# Mutating a Minibinder Against a Bacterial Peroxiredoxin

The target was a bacterial thioredoxin-dependent peroxiredoxin.

Target sequence: MYMLKENVSAPDFKLIDQNNKIHTLSDYKGKWIVIYFYPRDNSPGCTTEAKNFRDNVDKFKKLNTEVIGISPDSPLSHKKFTDQYNLPIILLSDPEKEVISKYHAGGIITKRISYLINPDGVIKKVYPTVNPAKHAEEILSDLEEFRN

Starting binder sequence: SEREKRLKRNLDRLFDLLSDLAFAINNYKTGVSLYKKAKAGYDPKDEESRKLLEATIAETLFYKDLIKVTIKLIKKQIIKVEES

This is the structural model for those sequences.
């Protein structure tokens, strides 16, 4: 397993979200970031994961944390996905899988893995194995530990 | 040496495929879990319930096939490592 190591700088990115807005890693300086990679929109596993983050979004906001999903799907696909399930989270489109590759989330298909990144852009936790129904709670618990 | 570089490259590819296999197995397990939940909540009068059940079956079978394909790729890669 070749996930990025903890305590190293996260790779930068420049991707567009479901509303065609451009996002870079540096836009989030001063905030914690959860970047979660997922295979594709609308699958039952990915829908469960996105709903789990949605249902916890207020807790993340209270902890100065932004949740960002990345998949190879188009911005239009992301827009339909967020509208259908009322997902208030940012979904970034990486159709060429350049950012997916930089974060070592690639393979035969895009993997379900996550990174917790601190306000200085440093990776503090890596999640190589994700349970989509419980992942938000797992991250929130780890966030509480790092903030103390 | 070129032999050492080739061996390292082939081993790195094998480890990447093993990671792909672990991912496929984990998502197969998730798929089975979501299928069981969708089946338990199935209502034949509810189109959304039927679509969910069908989607969970399709996703589970997709990952089952991915496991099979990944195992075939691992077997081929082991031969490349042995020939290095």
């Amino acid at each position: 397993m070749y996930m990025l190591k903890e305590n190293v700088s996260a790779p930068d990115f420049k991707l567009i979200d479901q509303n065609n807005k451009i996002h870079t890693l540096s836009d989030y300086k001063g905030k914690w970031i959860v970047i979660y990679f997922y295979p594709r929109d609308n699958s039952p596993g990915c829908t469960t994961e996105a709903k789990n983050f949605r249902d916890n979004v207020d807790k993340f906001k209270k902890l100065n944390t932004e949740v960002i999903g990345i998949s190879p799907d188009s911005p239009l696909s992301h827009k339909k996905f967020t509208d259908q399930y009322n997902l208030p989270i940012i979904l970034l489109s990486d159709p060429e899988k350049e950012v997916i590759s930089k974060y070592h989330a690639g393979g035969i298909i895009t993997k379900r893995i996550s990174y917790l990144i601190n306000p200085d852009g440093v990776i503090k936790k890596v999640y190589p194995t994700v349970n989509p129904a419980k992942h938000a709670e797992e991250i929130l618990s780890d966030l509480e530990e790092f903030r103390n | 040496s070129e032999r050492e570089k080739r061996l390292k490259r082939n081993l790195d590819r094998l480890f990447d495929l093993l990671s792909d296999l672990a991912f496929a197995i984990n998502n197969y397990k998730t798929g089975v879990s979501l299928y069981k939940k969708a089946k338990a909540g199935y209502d034949p009068k509810d189109e959304e319930s039927r679509k969910l059940l069908e989607a969970t079956i399709a996703e589970t079978l997709f990952y089952k096939d991915l496991i099979k394909v990944t195992i075939k790729l691992i077997k081929k890669q082991i031969i490349k490592v042995e020939e290095s």

Every structure and effect described here came from computational prediction, not from measurement.

## Trial 1: N27E

The mutation N27E, in the binder's first helix, was predicted to boost binding greatly. The original asparagine formed a hydrogen bond with target R112, whereas glutamate formed a salt bridge with it. A longer, negatively charged side chain is a natural partner for arginine, and that pairing probably accounted for the gain in this setting. The E27 design became the baseline.

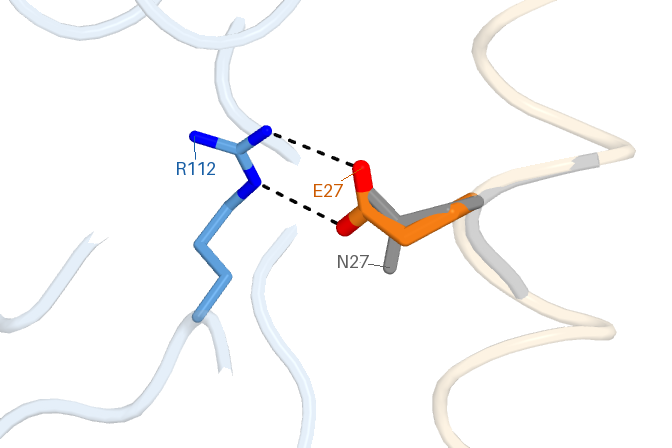
N27E beside target R112, with the old side chain in gray, the new one in orange and the target in blue. Each close-up shows one of several predicted models, with close polar atoms joined by dashes; the discussion ignores those that don't recur across predictions.

## Trial 2: S19D

With S19D, also in the first helix, the design ranked lower than the baseline. Serine had made a hydrogen bond to target K111, but aspartate bonded to the backbone of target M1 instead. Placing an acid near a lysine thus did not guarantee a salt bridge, and a bond to the end of the target chain was apparently a poor substitute. S19 was kept.

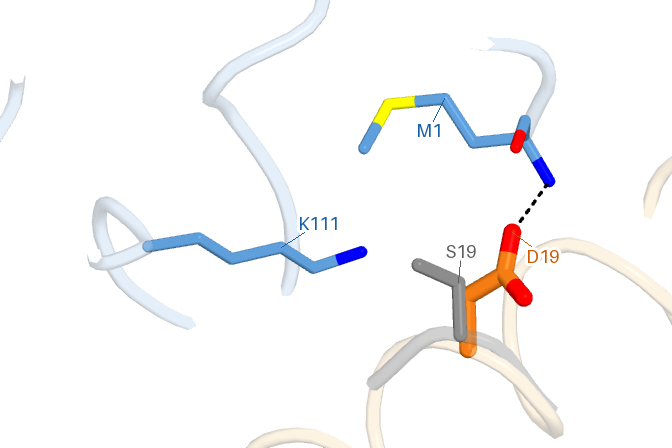
S19D with target residues M1 and K111.

## Trial 3: L73F

In the second helix, L73F was predicted to destabilize the complex. Both leucine and phenylalanine rested against target I108, so the larger side chain found no new partner. The rigid ring may have fitted the isoleucine less well, although the contacts alone did not show why. The baseline retained L73.

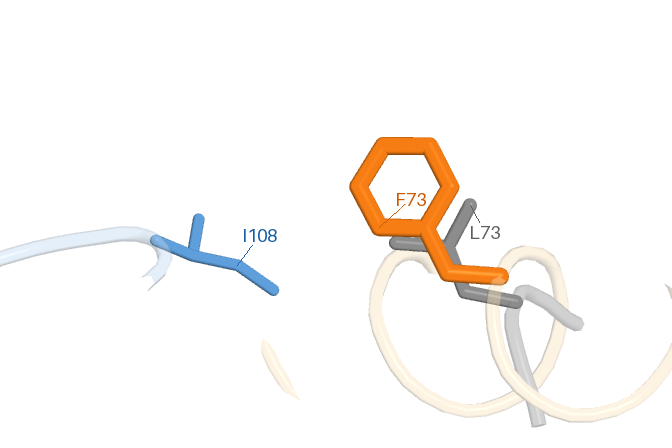
L73F next to target I108.

## Trial 4: A55V

A55V, in the second helix, was predicted to diminish binding sharply. Alanine lay against target P44, as did valine. Because valine branches close to the backbone, it has few ways to move its extra bulk aside. A plausible reading was that the helix approached the proline too closely to admit it. Alanine stayed.

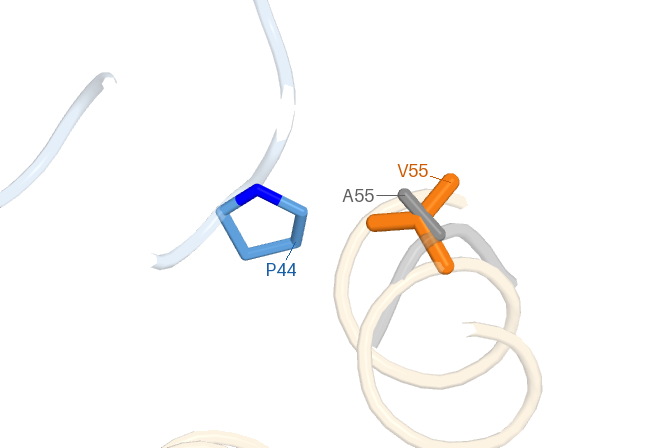
A55V and target P44.

## Trial 5: D20T

The first-helix mutation D20T ranked lower and was not carried forward. Aspartate had touched target G107 and I108 and formed a salt bridge with target K111. Threonine kept only the I108 contact. On the second helix, binder Y63 and L66 also lost contact with target I109, and binder T70 with target I108. The penalty probably reflected a looser hold on this target loop, with nothing gained in exchange.

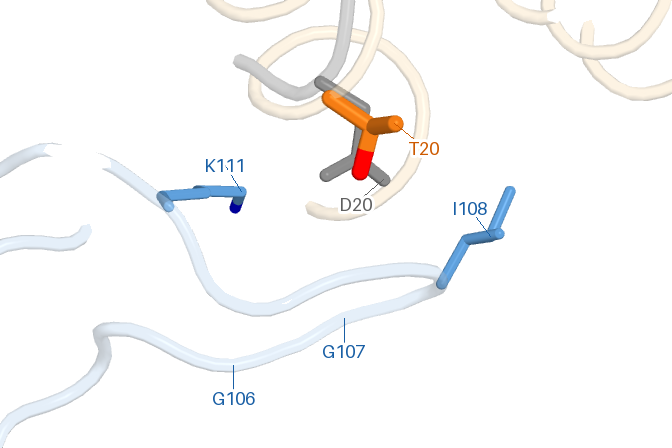
D20T near target G107, I108 and K111.

## Trial 6: D20F

Predicted binding was essentially unchanged by D20F. Phenylalanine gave up the salt bridge but spread across target G107, I108, I109 and K111, while binder T70 lost its contact with target I108. Taken with D20T, this suggested that broad nonpolar packing could compensate for the missing charge pair. With no clear gain, D20 remained in the baseline.

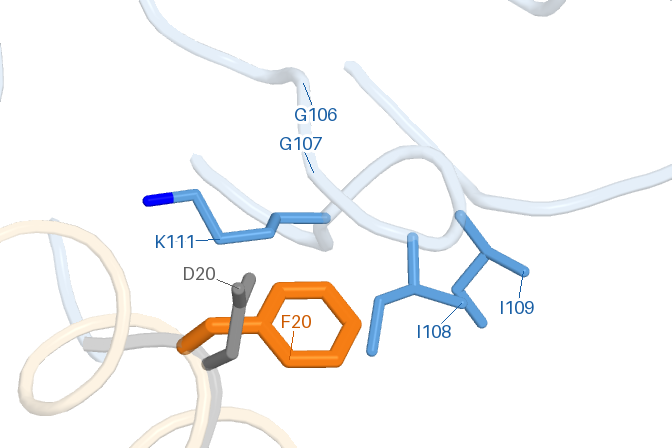
D20F with target G107, I108, I109 and K111.

## Trial 7: F62W

A large destabilization of the complex was predicted for F62W, in the second helix. Either aromatic side chain leaned on target I109, so the contacts did not explain the loss. Tryptophan's larger ring system may simply have been hard to accommodate. F62 was retained.

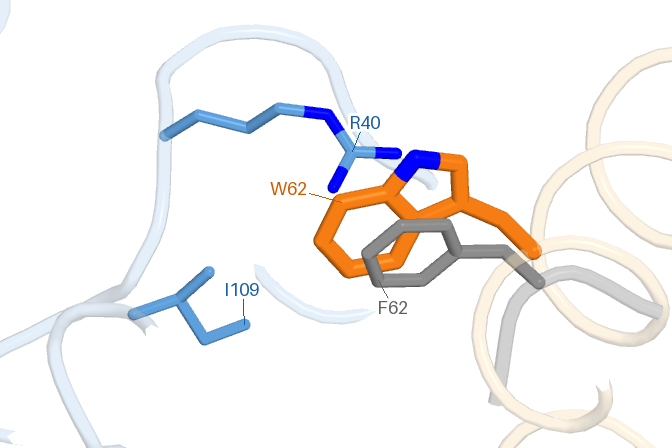
F62W near target R40 and I109.

## Trial 8: E27Q

The design carrying E27Q ranked far lower than the baseline. The salt bridge to target R112 gave way to a hydrogen bond, like that of the original asparagine. Glutamine has nearly the size and reach of glutamate but is neutral, so charge, more than length, seemed to underlie the advantage of E27 in this baseline. Glutamate was kept.

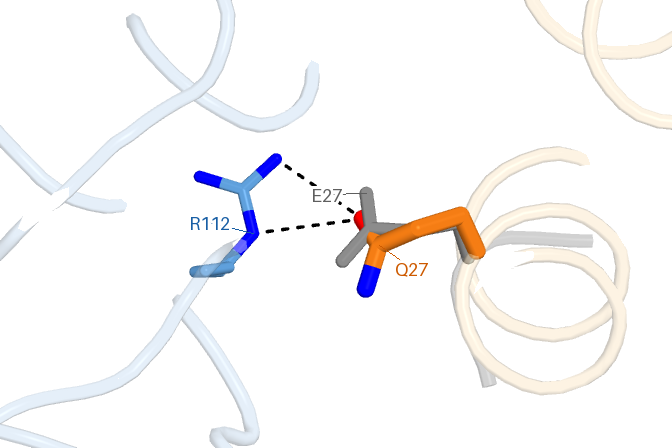
E27Q beside target R112.

## Trial 9: E27W

At the same position, E27W was predicted to diminish binding severely and was set aside. Tryptophan could not reproduce the salt bridge with target R112, and its bulk may have added to the cost. The modelled arrangement was too uncertain, however, for any new contacts to be assigned.

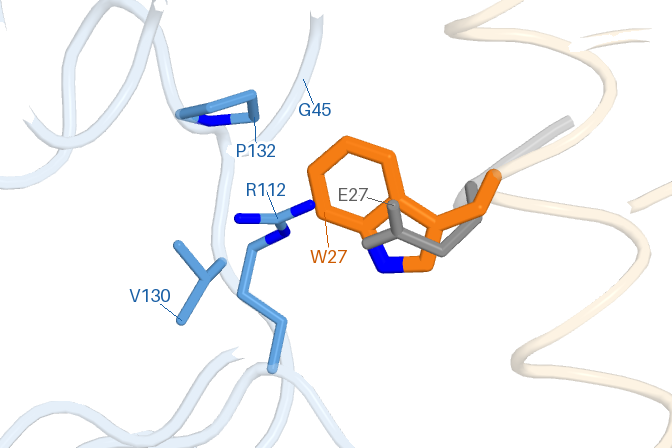
E27W with target G45, R112, V130 and P132.

## Trial 10: T56V

T56V, in the second helix, left the ranking about where it was. Threonine and valine have similar shapes, and each sat against target P44. Exchanging a hydroxyl for a methyl group made little difference, suggesting that shape mattered more than polarity here. The baseline kept T56.

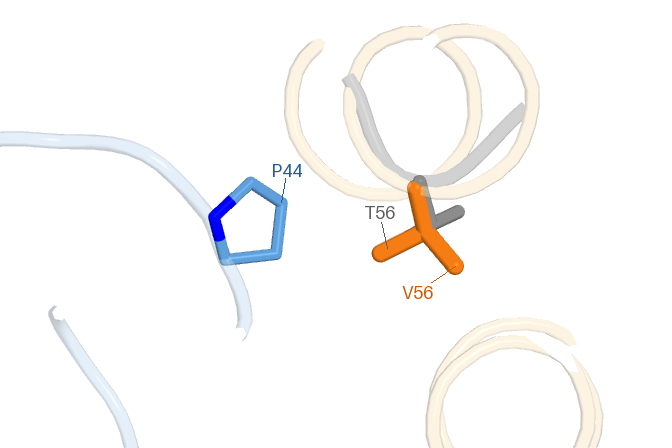
T56V next to target P44.

## Trial 11: F23L

In the first helix, F23L was predicted to destabilize the complex markedly. Phenylalanine had contacted target I109, K111 and R112, whereas leucine reached only K111. Binder E27 gained packing against target R112, but this evidently did not make up the difference. Leucine seemed to surrender the ring's coverage without offering another kind of interaction, and it was not adopted.

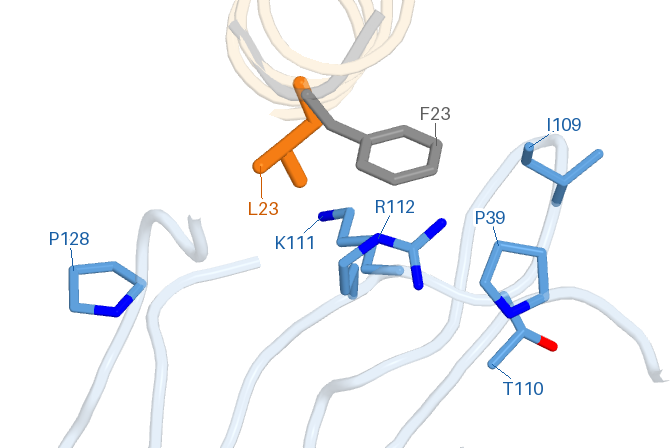
F23L among target I109, K111, R112 and P128.

## Trial 12: F23Q

The mutation F23Q was predicted to boost binding. Glutamine kept the ring's contact with target K111 and, in place of its other packing, formed hydrogen bonds to the backbone of target R112 and P128. Elsewhere, binder E27 gained packing against target R112, binder S19 lost its hydrogen bond to target K111, and binder F62 parted from target I109.

Leucine had also kept K111 and produced the extra E27 packing, so the backbone hydrogen bonds were the likeliest source of the gain. An amide can both donate and accept such bonds, which suits exposed backbone in a loop. The design with Q23 and E27 became the baseline.

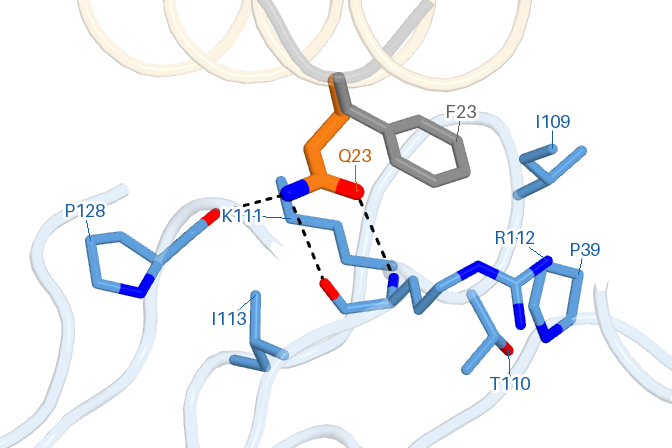
F23Q among target I109, K111, R112 and P128.

## Trial 13: T70I

T70I, in the second helix, had no clear effect on predicted stability. Isoleucine touched target I108 just as threonine had. Binder F62 regained target I109, but the binder lost the contacts of D20 with target G107, the packing of E27 against target R112 and the hydrogen bond from E59 to target S43. These shifts may have roughly cancelled, and T70 stayed.

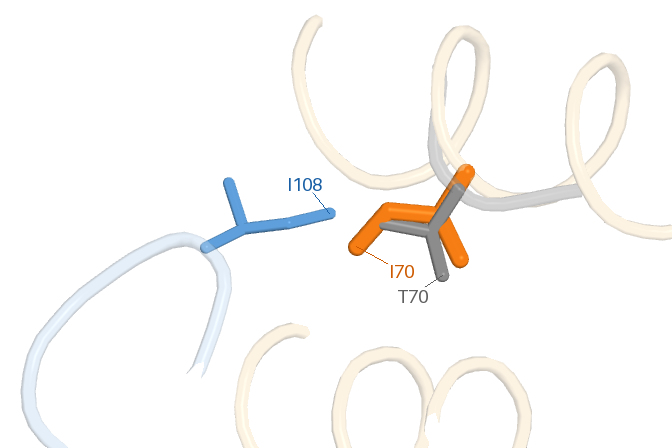
T70I beside target I108.

## Trial 14: R13K

With R13K in the first helix, the design ranked about level with the baseline. Neither arginine nor lysine made a lasting contact with the target, and the positive charge was preserved, so little change was to be expected. R13 was retained.

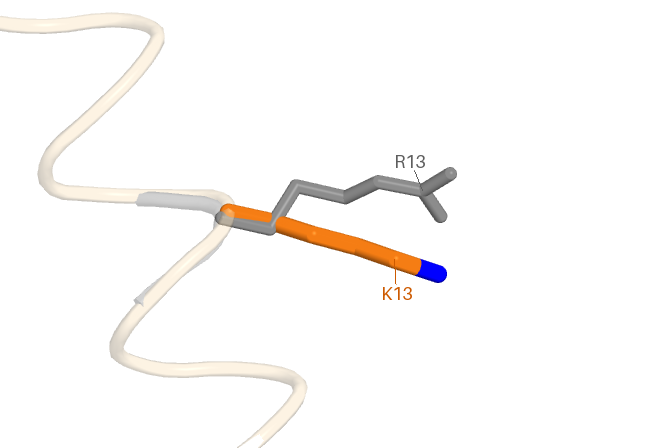
R13K, with no target residue near enough to be drawn.

## Trial 15: N26K

N26K, in the first helix, was predicted to diminish binding greatly. Asparagine had formed a hydrogen bond to the backbone of target V130. Lysine instead bonded to the backbone of target P128, and both touched and bonded to target T129. Meanwhile, binder Q23 lost its own bond to the P128 backbone, and binder D20 lost one to the backbone of target I108. The longer side chain appeared to compete with Q23, making new contacts at the expense of better ones. N26 was kept.

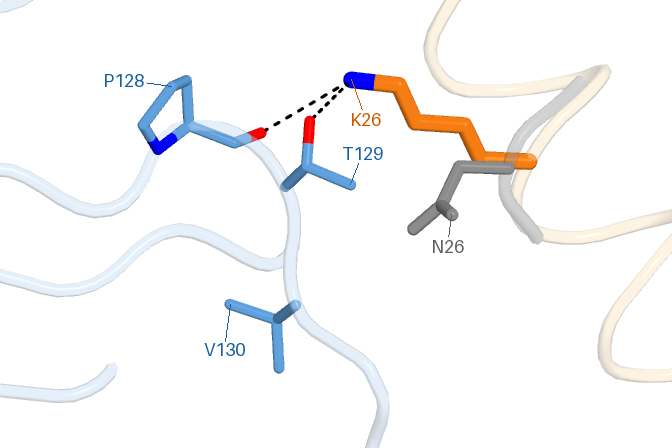
N26K with target P128, T129 and V130.

## Trial 16: D65N

The second-helix mutation D65N left predicted binding much the same. Neither side chain engaged the target consistently, which probably explained why removing the negative charge mattered so little. The baseline kept D65.

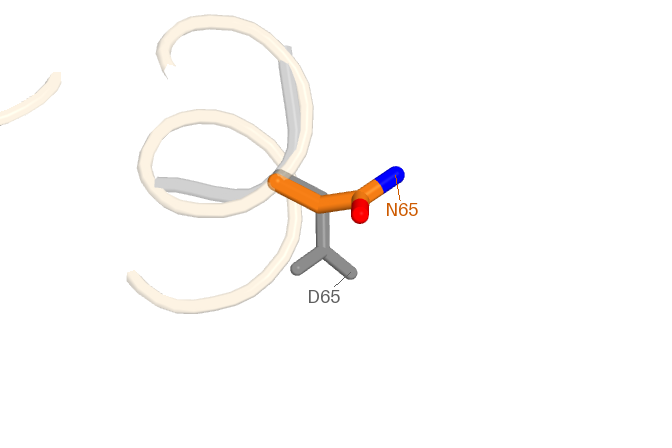
D65N, with no target residue close enough to appear.

## Trial 17: E27S

E27S ranked about the same as the baseline. Serine made no persistent target contact, giving up both the salt bridge and the packing with target R112. Binder E59 also lost a salt bridge to target R40, while binder F62 regained target I109.

This tolerance contrasted with the large cost of E27Q, but that trial had been made with F23 present. Once Q23 held the backbone of target R112, the neighboring salt bridge may have mattered less. Serine was never tried alongside F23, so this remained an inference. E27 stayed in the baseline.

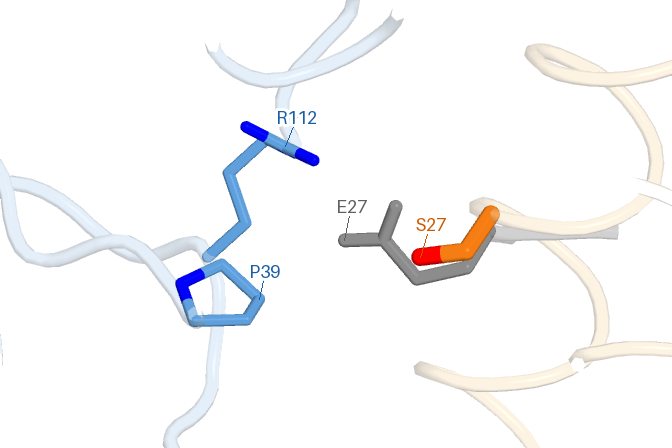
E27S near target P39 and R112.

## Trial 18: Q23D

Q23D was predicted to destabilize the complex substantially. Aspartate still lay against target K111 and added a salt bridge to it, and binder S19 recovered its hydrogen bond to that lysine. However, the bonds to the backbone of target R112 and P128 disappeared, as did that from binder N26 to the backbone of target V130. Shorter than glutamine and lacking its hydrogen bond donor, aspartate apparently could not sustain this network. Q23 was retained.

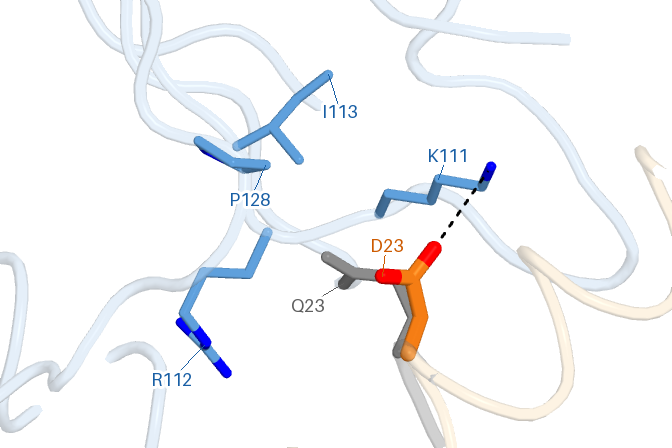
Q23D with target K111, R112, I113 and P128.

## The final design

The best design carried N27E and F23Q. It ranked far higher than the starting binder, and its interface was predicted with confidence.

Final binder sequence: SEREKRLKRNLDRLFDLLSDLAQAINEYKTGVSLYKKAKAGYDPKDEESRKLLEATIAETLFYKDLIKVTIKLIKKQIIKVEES

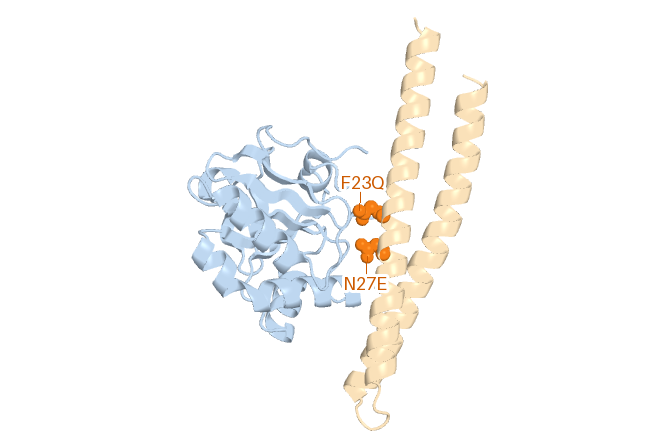
The final complex, with the target in pale blue, the binder in pale orange and the side chains changed by F23Q and N27E as orange spheres.

## What the target wants from a binder

On the binder's first helix, the predictions favored polar side chains matched to the target's loops. Q23 bonded to the backbone of target R112 and P128, and N26 to that of target V130. The acids D20 and E27 paired with target K111 and R112, respectively, although phenylalanine was tolerated at position 20 with F23 present, and serine at 27 with Q23 present. Binder D16, T30 and L34, which were never varied, rested against target M1, P132 and P44, respectively.

On the second helix, the predictions favored packing without added bulk. Target P44 was best met by a small residue at binder position 55 and threonine or valine at 56. Binder Y63, L66 and T70 covered target I108 and I109, with isoleucine equally acceptable at 70. Binder E59, also unvaried, made polar contacts with target R40, S43 and the G45 backbone.

The predictions argued against enlarging the second helix's packing residues, as in A55V, F62W and L73F, against tryptophan at 27, and against giving up interactions without compensation, as in D20T, F23L or E27Q alongside F23. They also disfavored new charges that displaced existing hydrogen bonds, as in S19D, N26K and Q23D.